# Side-chain swaps in an antibody Fv against a helix-turn-helix regulator

The target is a helix-turn-helix transcriptional regulator from Cystobacterineae, possibly a single domain of it: MTARDMEATGRTLLAYLTEVRLARARELLNASDEAVSQVAHRVGYEDAATFTALFRRHHEQTPTAYRESSRGSAG

The starting binder is an antibody Fv: VH: EVQLVESGGGLVQPGGSLRLSCAASGFILSLDFMHWVRQAPGKGLEWVASILSALRYTSYADSVKGRFTISADTSKNTAYLQMNSLRAEDTAVYYCARAGHDEDDPYSYGLLFAYWGQGTLVTVSS VL: DIQMTQSPSSLSASVGDRVTITCRASQSISNYLAWYQQKPGKAPKLLIYSASTLQSGVPSRFSGSRSGTDFTLTISSLQPEDFATYYCQQDRMFPLTFGQGTKVEIK

Predicted complex (target, then binder):
Amino acid sequence: MTARDMEATGRTLLAYLTEVRLARARELLNASDEAVSQVAHRVGYEDAATFTALFRRHHEQTPTAYRESSRGSAG
Amino acid sequence: EVQLVESGGGLVQPGGSLRLSCAASGFILSLDFMHWVRQAPGKGLEWVASILSALRYTSYADSVKGRFTISADTSKNTAYLQMNSLRAEDTAVYYCARAGHDEDDPYSYGLLFAYWGQGTLVTVSS
Amino acid sequence: DIQMTQSPSSLSASVGDRVTITCRASQSISNYLAWYQQKPGKAPKLLIYSASTLQSGVPSRFSGSRSGTDFTLTISSLQPEDFATYYCQQDRMFPLTFGQGTKVEIK
Repeated sequence: MTARDMEATGRTLLAYLTEVRLARARELLNASDEAVSQVAHRVGYEDAATFTALFRRHHEQTPTAYRESSRGSAG
Repeated sequence: EVQLVESGGGLVQPGGSLRLSCAASGFILSLDFMHWVRQAPGKGLEWVASILSALRYTSYADSVKGRFTISADTSKNTAYLQMNSLRAEDTAVYYCARAGHDEDDPYSYGLLFAYWGQGTLVTVSS
Repeated sequence: DIQMTQSPSSLSASVGDRVTITCRASQSISNYLAWYQQKPGKAPKLLIYSASTLQSGVPSRFSGSRSGTDFTLTISSLQPEDFATYYCQQDRMFPLTFGQGTKVEIK
């Protein structure tokens, strides 16, 4: 997606925003035991179920499973 | 939980400048569209500017382009509106607002105003 | 730019009346339309998004509908707390634009 495309419609920016939000969510999940619902709210999702579905679609695992797998490899 | 608190309004002469602040809590400001919306006395709502810091995106209403600059400081979780070359028609209550989410489209987040601050009054008068 | 034409600009109604406010977009905006309520001296409050979805905490007497580029906000039985100004707003693309507002007053 180019800068020109982003200026043409705000909806295109929302697709890129999802990627950025999920990247930040991974950082938060790894950094603490903060509840998944709180991580969702901090990165911009009011509905934790929506967040979980998006996370699963992009990572093929739930936020909880992701956190557990990250810690298992480290420890 | 979510709070938006505007400050920086006041009385200013035409041609003058003001900087408005919107202190945010309860969310990571840079991961959301933040907006300024204004309302002149007795008039309707007018969108002024938006920023999405994570993507370094800004957009402005034609009426303020070249005069106003929206910005954010992620370390302070605060958005700003720098207003230069102020005119009488810029007199308004200025609200900061946070975009909401679009639950019907999980890959798209709406450009709607789900959370609003209390507003700060800017009066441009001789 | 997308123009939002809202009608009527004002109306008078009694408690219990059915109230209908319409908003027309100058081009297709799909269902990317929100409705706001604003009372004097207060910030606007989101009522409806995606044309027909009620925001959490909004009474069920409020409803929204879409037919093409025509959008309708309906209050099925007006209550004393519903006397306010109502705005539509398209959230399809920048610049974000509002209708001019509809003031609902006590008859």

Numbering runs sequentially along each chain. Binder residues are marked heavy or light, and unmarked residues belong to the target.

The site combines a hydrophobic helical surface with charged surroundings. At the start, heavy Phe33, Leu52, Leu55 and Tyr57 cover the patch formed by Leu13, Leu14 and Leu17. Heavy Ile28 and Leu31 lie against Arg24, heavy Asp32 forms a salt bridge with Arg21, and light Asp91 forms another with Arg11.

All structures and binding effects described here come from computation rather than measurement. Each design is made from, and compared with, the best so far, called the incumbent.

## 1. Heavy L31I/F33V/G110P

This design is predicted to bind worse than the start. In the incumbent, heavy Leu31 rests against Arg24 and Val43, heavy Phe33 covers Leu13 and Leu14, and heavy Gly110 grazes Arg11 and Leu14. The variant cannot be placed reliably, so its contacts are unknown. Altered branching, a lost ring or a proline-stiffened loop could each be responsible.

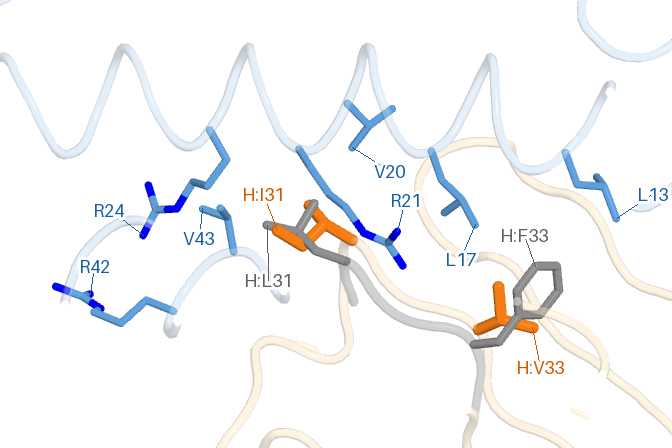
Heavy L31I/F33V near target Leu13, Arg24 and Val43, with old side chains in gray, new ones in orange and target residues in blue. These views use one predicted model apiece and draw its polar contacts as dashes; the text follows the consensus of the predictions, so the two can differ.

## 2. Heavy Y115H

Heavy Y115H is expected to enhance affinity and is carried forward. The tyrosine, in CDR-H3, touches and hydrogen-bonds to Glu46, whereas the histidine makes no persistent target contact in this model. The local change does not explain the gain. However, an unfavorable approach of heavy Glu103 to Asp47 also disappears, so relief of charge repulsion may contribute.

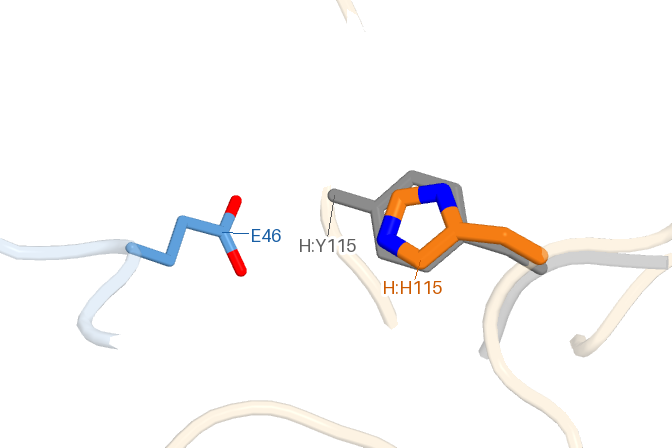
Heavy Y115H beside target Glu46.

## 3. Heavy E103Y/S108D with light F94D

Together these swaps are predicted to boost binding greatly, and the design becomes the incumbent. The pose shifts, with several Arg11 contacts giving way to contacts near the target's N-terminus. Heavy Asp108 forms a salt bridge with Arg4, where serine only brushed Arg11. Light position 94 moves from Gly10 to Thr2, and heavy position 103 trades marginal contact with Thr50 and Leu54 for marginal contact with Arg4. Heavy Leu55 also gains Leu17. The new charge pair plausibly helps, but no swap can be credited alone.

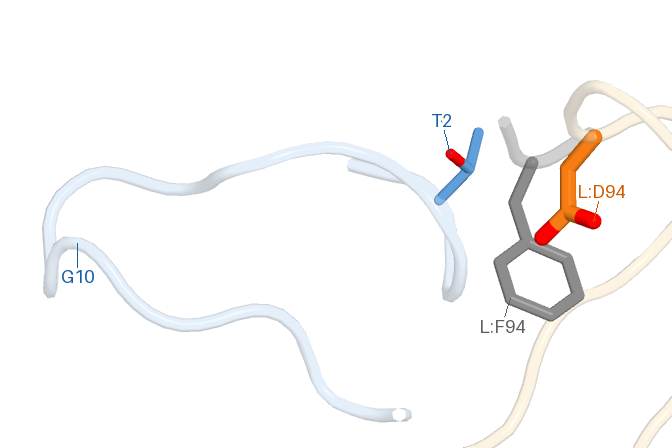
Light F94D with target Thr2 and Gly10.

## 4. Heavy L55D/Y103W with light Y32R

Binding is predicted to be much worse, and no dependable pose emerges. Heavy Leu55, in CDR-H2, lies against Leu13, Tyr16 and Leu17, a nonpolar setting that would poorly compensate an aspartate for lost water. Light Y32R puts a positive charge at a position touching Arg4, while heavy Y103W enlarges a ring at the edge of that arginine. Any of these could contribute.

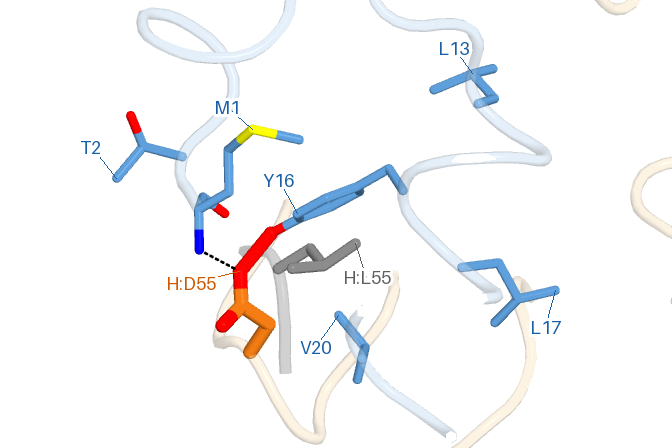
Heavy L55D near target Leu13, Tyr16 and Leu17.

## 5. Light M93Y

On its own, light M93Y is predicted to impair binding. The methionine, in CDR-L3, contacts Thr2, and the tyrosine meets Asp5 instead. Meanwhile heavy Tyr107 leaves Arg57 and gains Ala15. These exchanges offer no clear reason for the loss, and light Met93 stays.

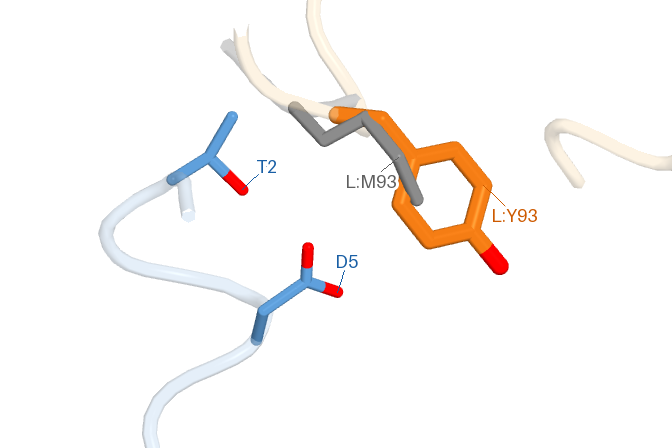
Light M93Y with target Thr2 and Asp5.

## 6. Heavy L55F

This single swap is expected to reduce affinity sharply. The leucine's fit against Leu13, Tyr16 and Leu17 gives way to a complex with no well-defined arrangement. Since phenylalanine is also hydrophobic, the position probably selects for size and shape as well, and a rigid ring may not fit where a branched aliphatic chain does.

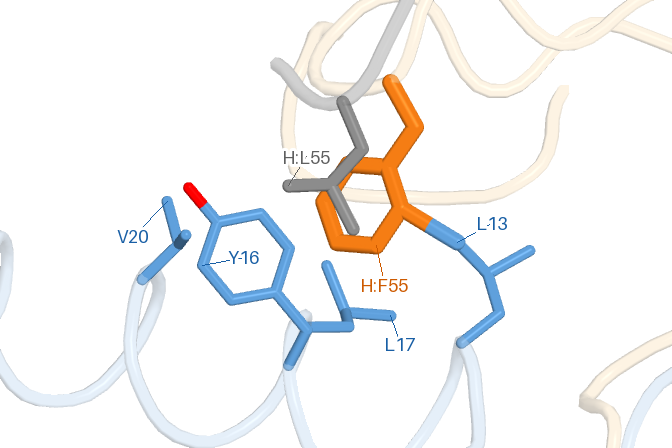
Heavy L55F beside target Leu13, Tyr16, Leu17 and Val20.

## 7. Heavy L111M with light D91L/M93Y

The combination is predicted to improve binding, and all three swaps pass into the new incumbent. Heavy position 111 gives up Ala3, and light position 91 loses its salt bridge and backbone hydrogen bond to Arg4. Neither new residue holds a lasting contact. Light Tyr93, however, extends along Ala3, Arg4 and Asp5, where methionine met Thr2.

The pose shifts again. Heavy Arg98 forms a salt bridge with Glu46, heavy Asp102 settles against the same glutamate, and heavy Leu31 gains Val20, although heavy Phe33 and Leu52 lose some packing. Because light M93Y was unfavorable alone, its value appears to depend on the accompanying swaps and the resulting pose.

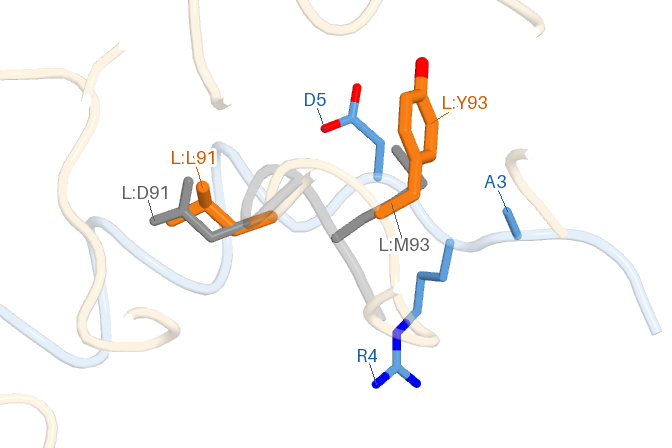
Light D91L/M93Y near target Ala3, Arg4 and Asp5, with the old binder laid onto the new pose.

## 8. Heavy L55Y/D102S/Y103D

These swaps are predicted to diminish binding severely, leaving the pose unresolved. In the incumbent, heavy Asp102 hydrogen-bonds to the backbone of Glu46 and Asp47, and heavy Tyr103 now covers Leu14, Leu17 and Arg21. Serine may be too short for the first role and aspartate too polar for the second. Heavy position 55 also receives a ring again, which could suffice, judging from design 6.

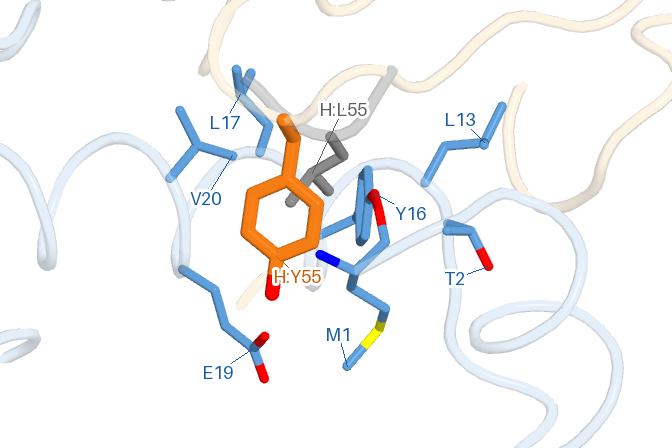
Heavy L55Y near target Leu13, Tyr16, Leu17 and Val20.

## 9. Heavy L31H

With heavy L31H, the Fv is predicted to bind far worse and has no trustworthy placement. The leucine, in CDR-H1, nestles among Val20, Arg21, Arg24 and Val43, and its backbone hydrogen-bonds to Arg21. The valines and the aliphatic stems of the arginines form a largely nonpolar seat, which a flat, polar imidazole probably fills poorly.

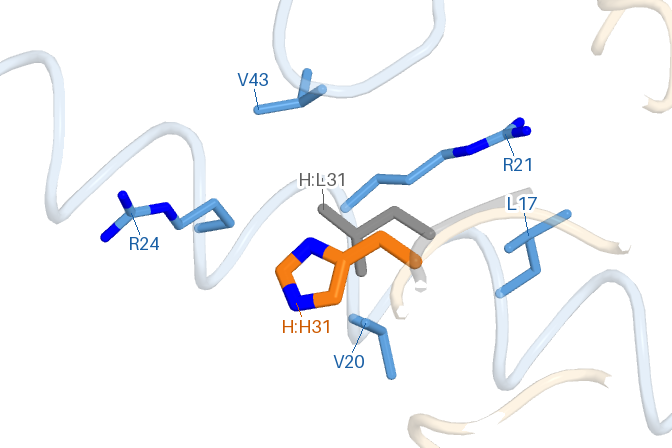
Heavy L31H among target Val20, Arg21, Arg24 and Val43.

## 10. Light R92Y

A large drop in affinity is expected from light R92Y. The arginine forms salt bridges with Asp5 and Glu7 and a backbone hydrogen bond with Met6, while the tyrosine only skims Arg4 and Met6. Nearby contacts also go: light Ile2 with Ala3, light Tyr32 with Glu7, and light Tyr93 with Asp5. The positive charge thus seems to anchor the target's N-terminal segment against the light chain.

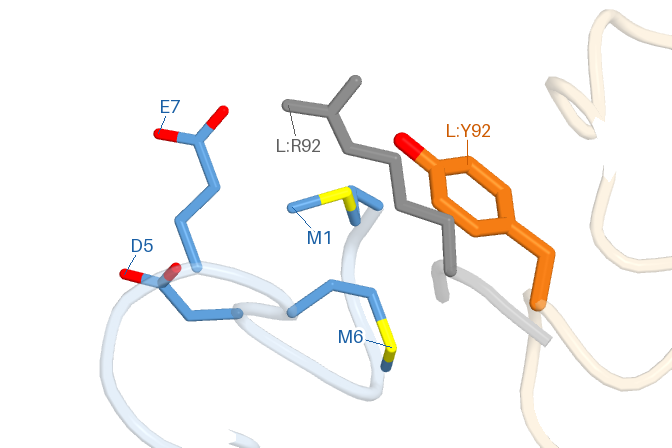
Light R92Y with target Asp5, Met6 and Glu7.

## 11. Heavy Y103E with light Y93I/D94F

This set is predicted to impair binding heavily, and no credible pose is found. Heavy Y103E puts a carboxylate at a position facing Leu14 and Leu17. Light Y93I removes the ring lying along Ala3 to Asp5, and light D94F removes the charge now paired with Arg4. Two swaps restore starting residues, which may not suit the shifted pose, but their effects cannot be separated.

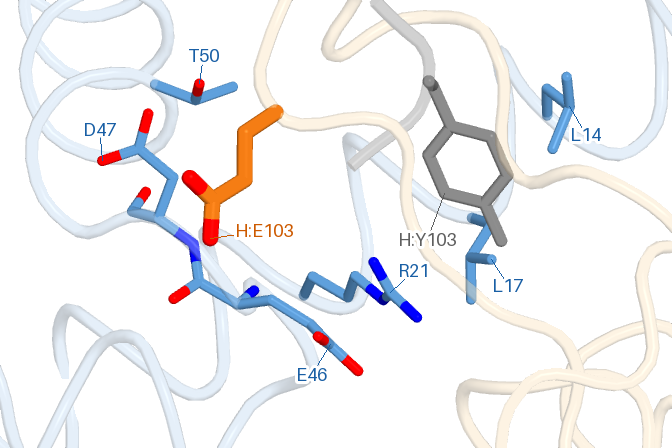
Heavy Y103E near target Leu14, Leu17 and Arg21, with the variant laid onto the incumbent's pose.

## 12. Heavy Y57D/D102E/Y109H

Here the Fv is predicted to bind much worse. Heavy Asp57 scarcely reaches Leu13, which the tyrosine covered, and heavy His109 keeps Gly10 but loses Leu14. Heavy Glu102 lacks the aspartate's hydrogen bonds to the target backbone and sits close to the negative charges of both Glu46 and Asp47. Heavy Tyr103 moves off Leu14 and Leu17 toward Thr50, and heavy Leu55 also loses Leu17. Poorer hydrophobic coverage and added repulsion probably act together.

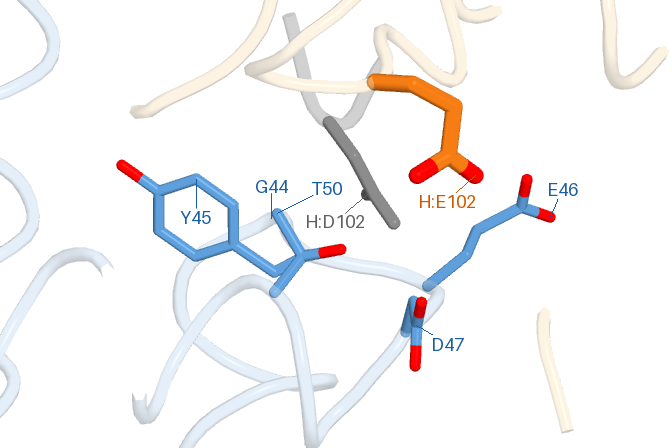
Heavy D102E beside target Tyr45, Glu46, Asp47 and Thr50.

## 13. Heavy F27N

The swap is expected to reduce affinity substantially, and the pose becomes uncertain. Heavy Phe27 makes only glancing contact with His41 and Arg42, too little to explain the result. A phenylalanine here often supports the fold of CDR-H1, so asparagine may unsettle the loop that presents heavy Ile28, Leu31 and Asp32.

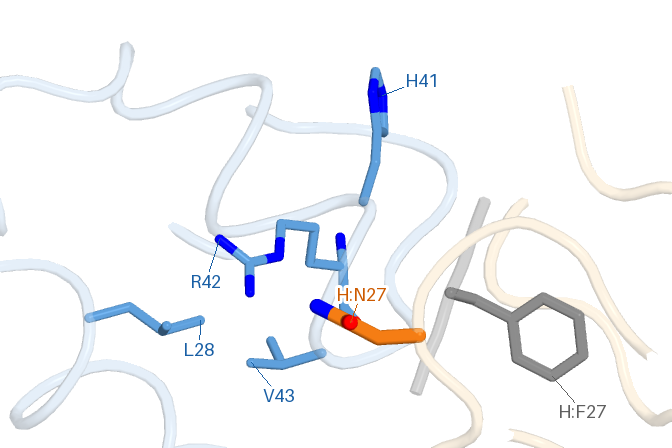
Heavy F27N near target His41 and Arg42, with the variant laid onto the incumbent's pose.

## 14. Heavy L31F/L52E/Y109H

These changes are predicted to diminish binding steeply, with no reliable model of the complex. Heavy L31F brings a bulky ring to the seat between Val20 and Val43, heavy L52E charges a position touching Leu17, and heavy Y109H shrinks the side chain covering Leu14. The blame cannot be divided, although every replacement tried for heavy Leu31 occurs in a losing design, consistent with a preference for leucine's shape.

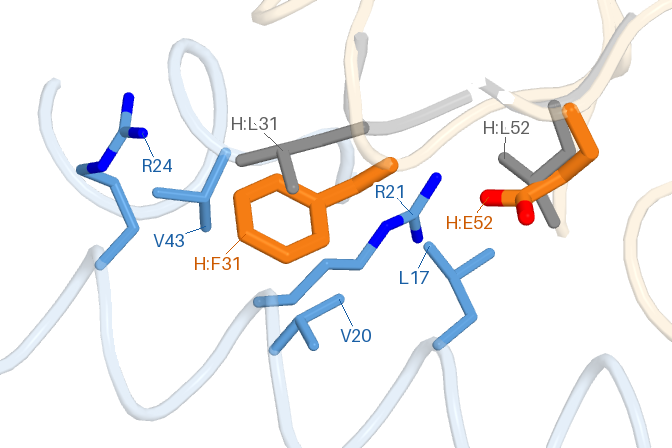
Heavy L31F/L52E near target Leu17, Val20 and Val43, with the variant laid onto the incumbent's pose.

## 15. Light D94S

Light D94S is predicted to leave binding essentially unchanged, so the incumbent stays. Serine loses the salt bridge to Arg4 but preserves both the backbone hydrogen bond to that residue and the contact with Met6. The charge therefore appears dispensable in this pose, perhaps because the pairing barely repays the cost of shedding water.

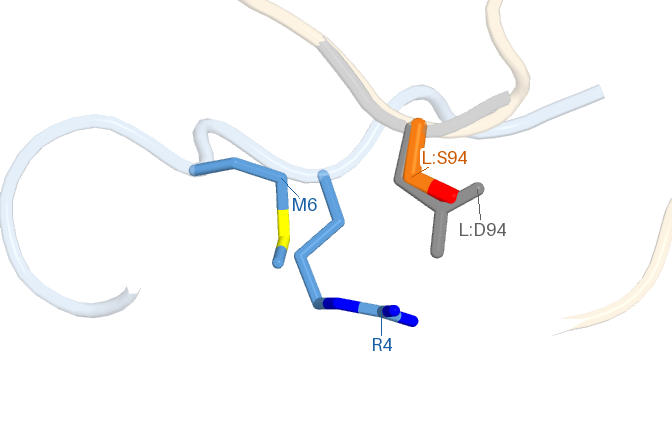
Light D94S with target Arg4 and Met6.

## 16. Heavy Y57D/G100N with light Y93T

The design is predicted to bind far worse and finds no settled pose. It removes the rings of heavy Tyr57, against Leu13, and light Tyr93, along Ala3 to Asp5. It also adds a side chain at heavy Gly100, which lies at the margin of Glu46 and may give CDR-H3 necessary flexibility. Lost packing and loop strain are both plausible causes.

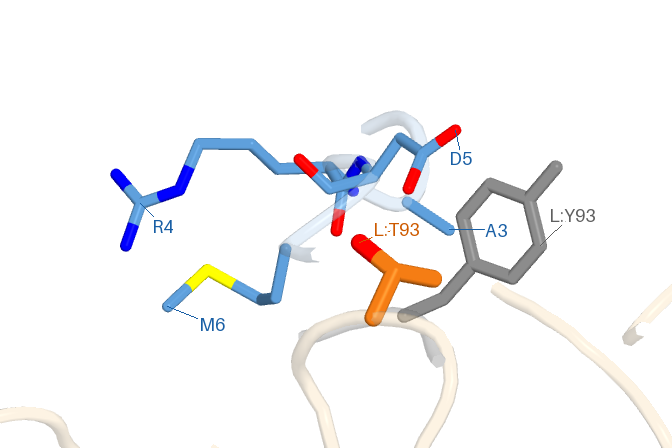
Light Y93T near target Ala3, Arg4 and Asp5, with the variant laid onto the incumbent's pose.

## The resulting design and what the target favors

Design 7 is the best overall, carrying heavy E103Y/S108D/L111M/Y115H and light D91L/M93Y/F94D: VH: EVQLVESGGGLVQPGGSLRLSCAASGFILSLDFMHWVRQAPGKGLEWVASILSALRYTSYADSVKGRFTISADTSKNTAYLQMNSLRAEDTAVYYCARAGHDYDDPYDYGMLFAHWGQGTLVTVSS VL: DIQMTQSPSSLSASVGDRVTITCRASQSISNYLAWYQQKPGKAPKLLIYSASTLQSGVPSRFSGSRSGTDFTLTISSLQPEDFATYYCQQLRYDPLTFGQGTKVEIK

It is predicted to bind far better than the start, and its interface is modelled with confidence. In this pose, heavy His115 does hydrogen-bond to Glu46.

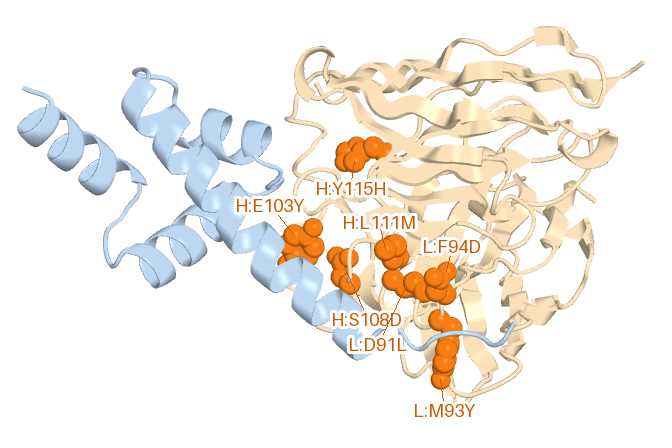
The final complex, with the target in pale blue, the binder in pale orange and side chains that differ from the start as orange spheres.

The predictions favor nonpolar coverage of the target's helical face. Leucine suits heavy position 31, against Val20 and Val43, and heavy position 55, against Leu13, Tyr16 and Leu17. Heavy Leu52 and tyrosines at heavy positions 57, 103 and 109 extend that coverage, though they are tested only in combinations. Heavy Phe27 appears to matter indirectly.

Around this patch, the models favor specific polar partners. Light Arg92 pairs with Asp5 and Glu7 and has the clearest support. Heavy Asp32 pairs with Arg21, heavy Arg98 pairs with Glu46, and the short heavy Asp102 reaches the backbone of Glu46 and Asp47. Light Tyr93 suits the N-terminal segment in the final pose, while light position 94 accepts either aspartate or serine.

The predictions argue against rings at heavy positions 31 and 55, carboxylates facing the target's leucines, a longer acid at heavy position 102, and loss of the positive charge at light position 92.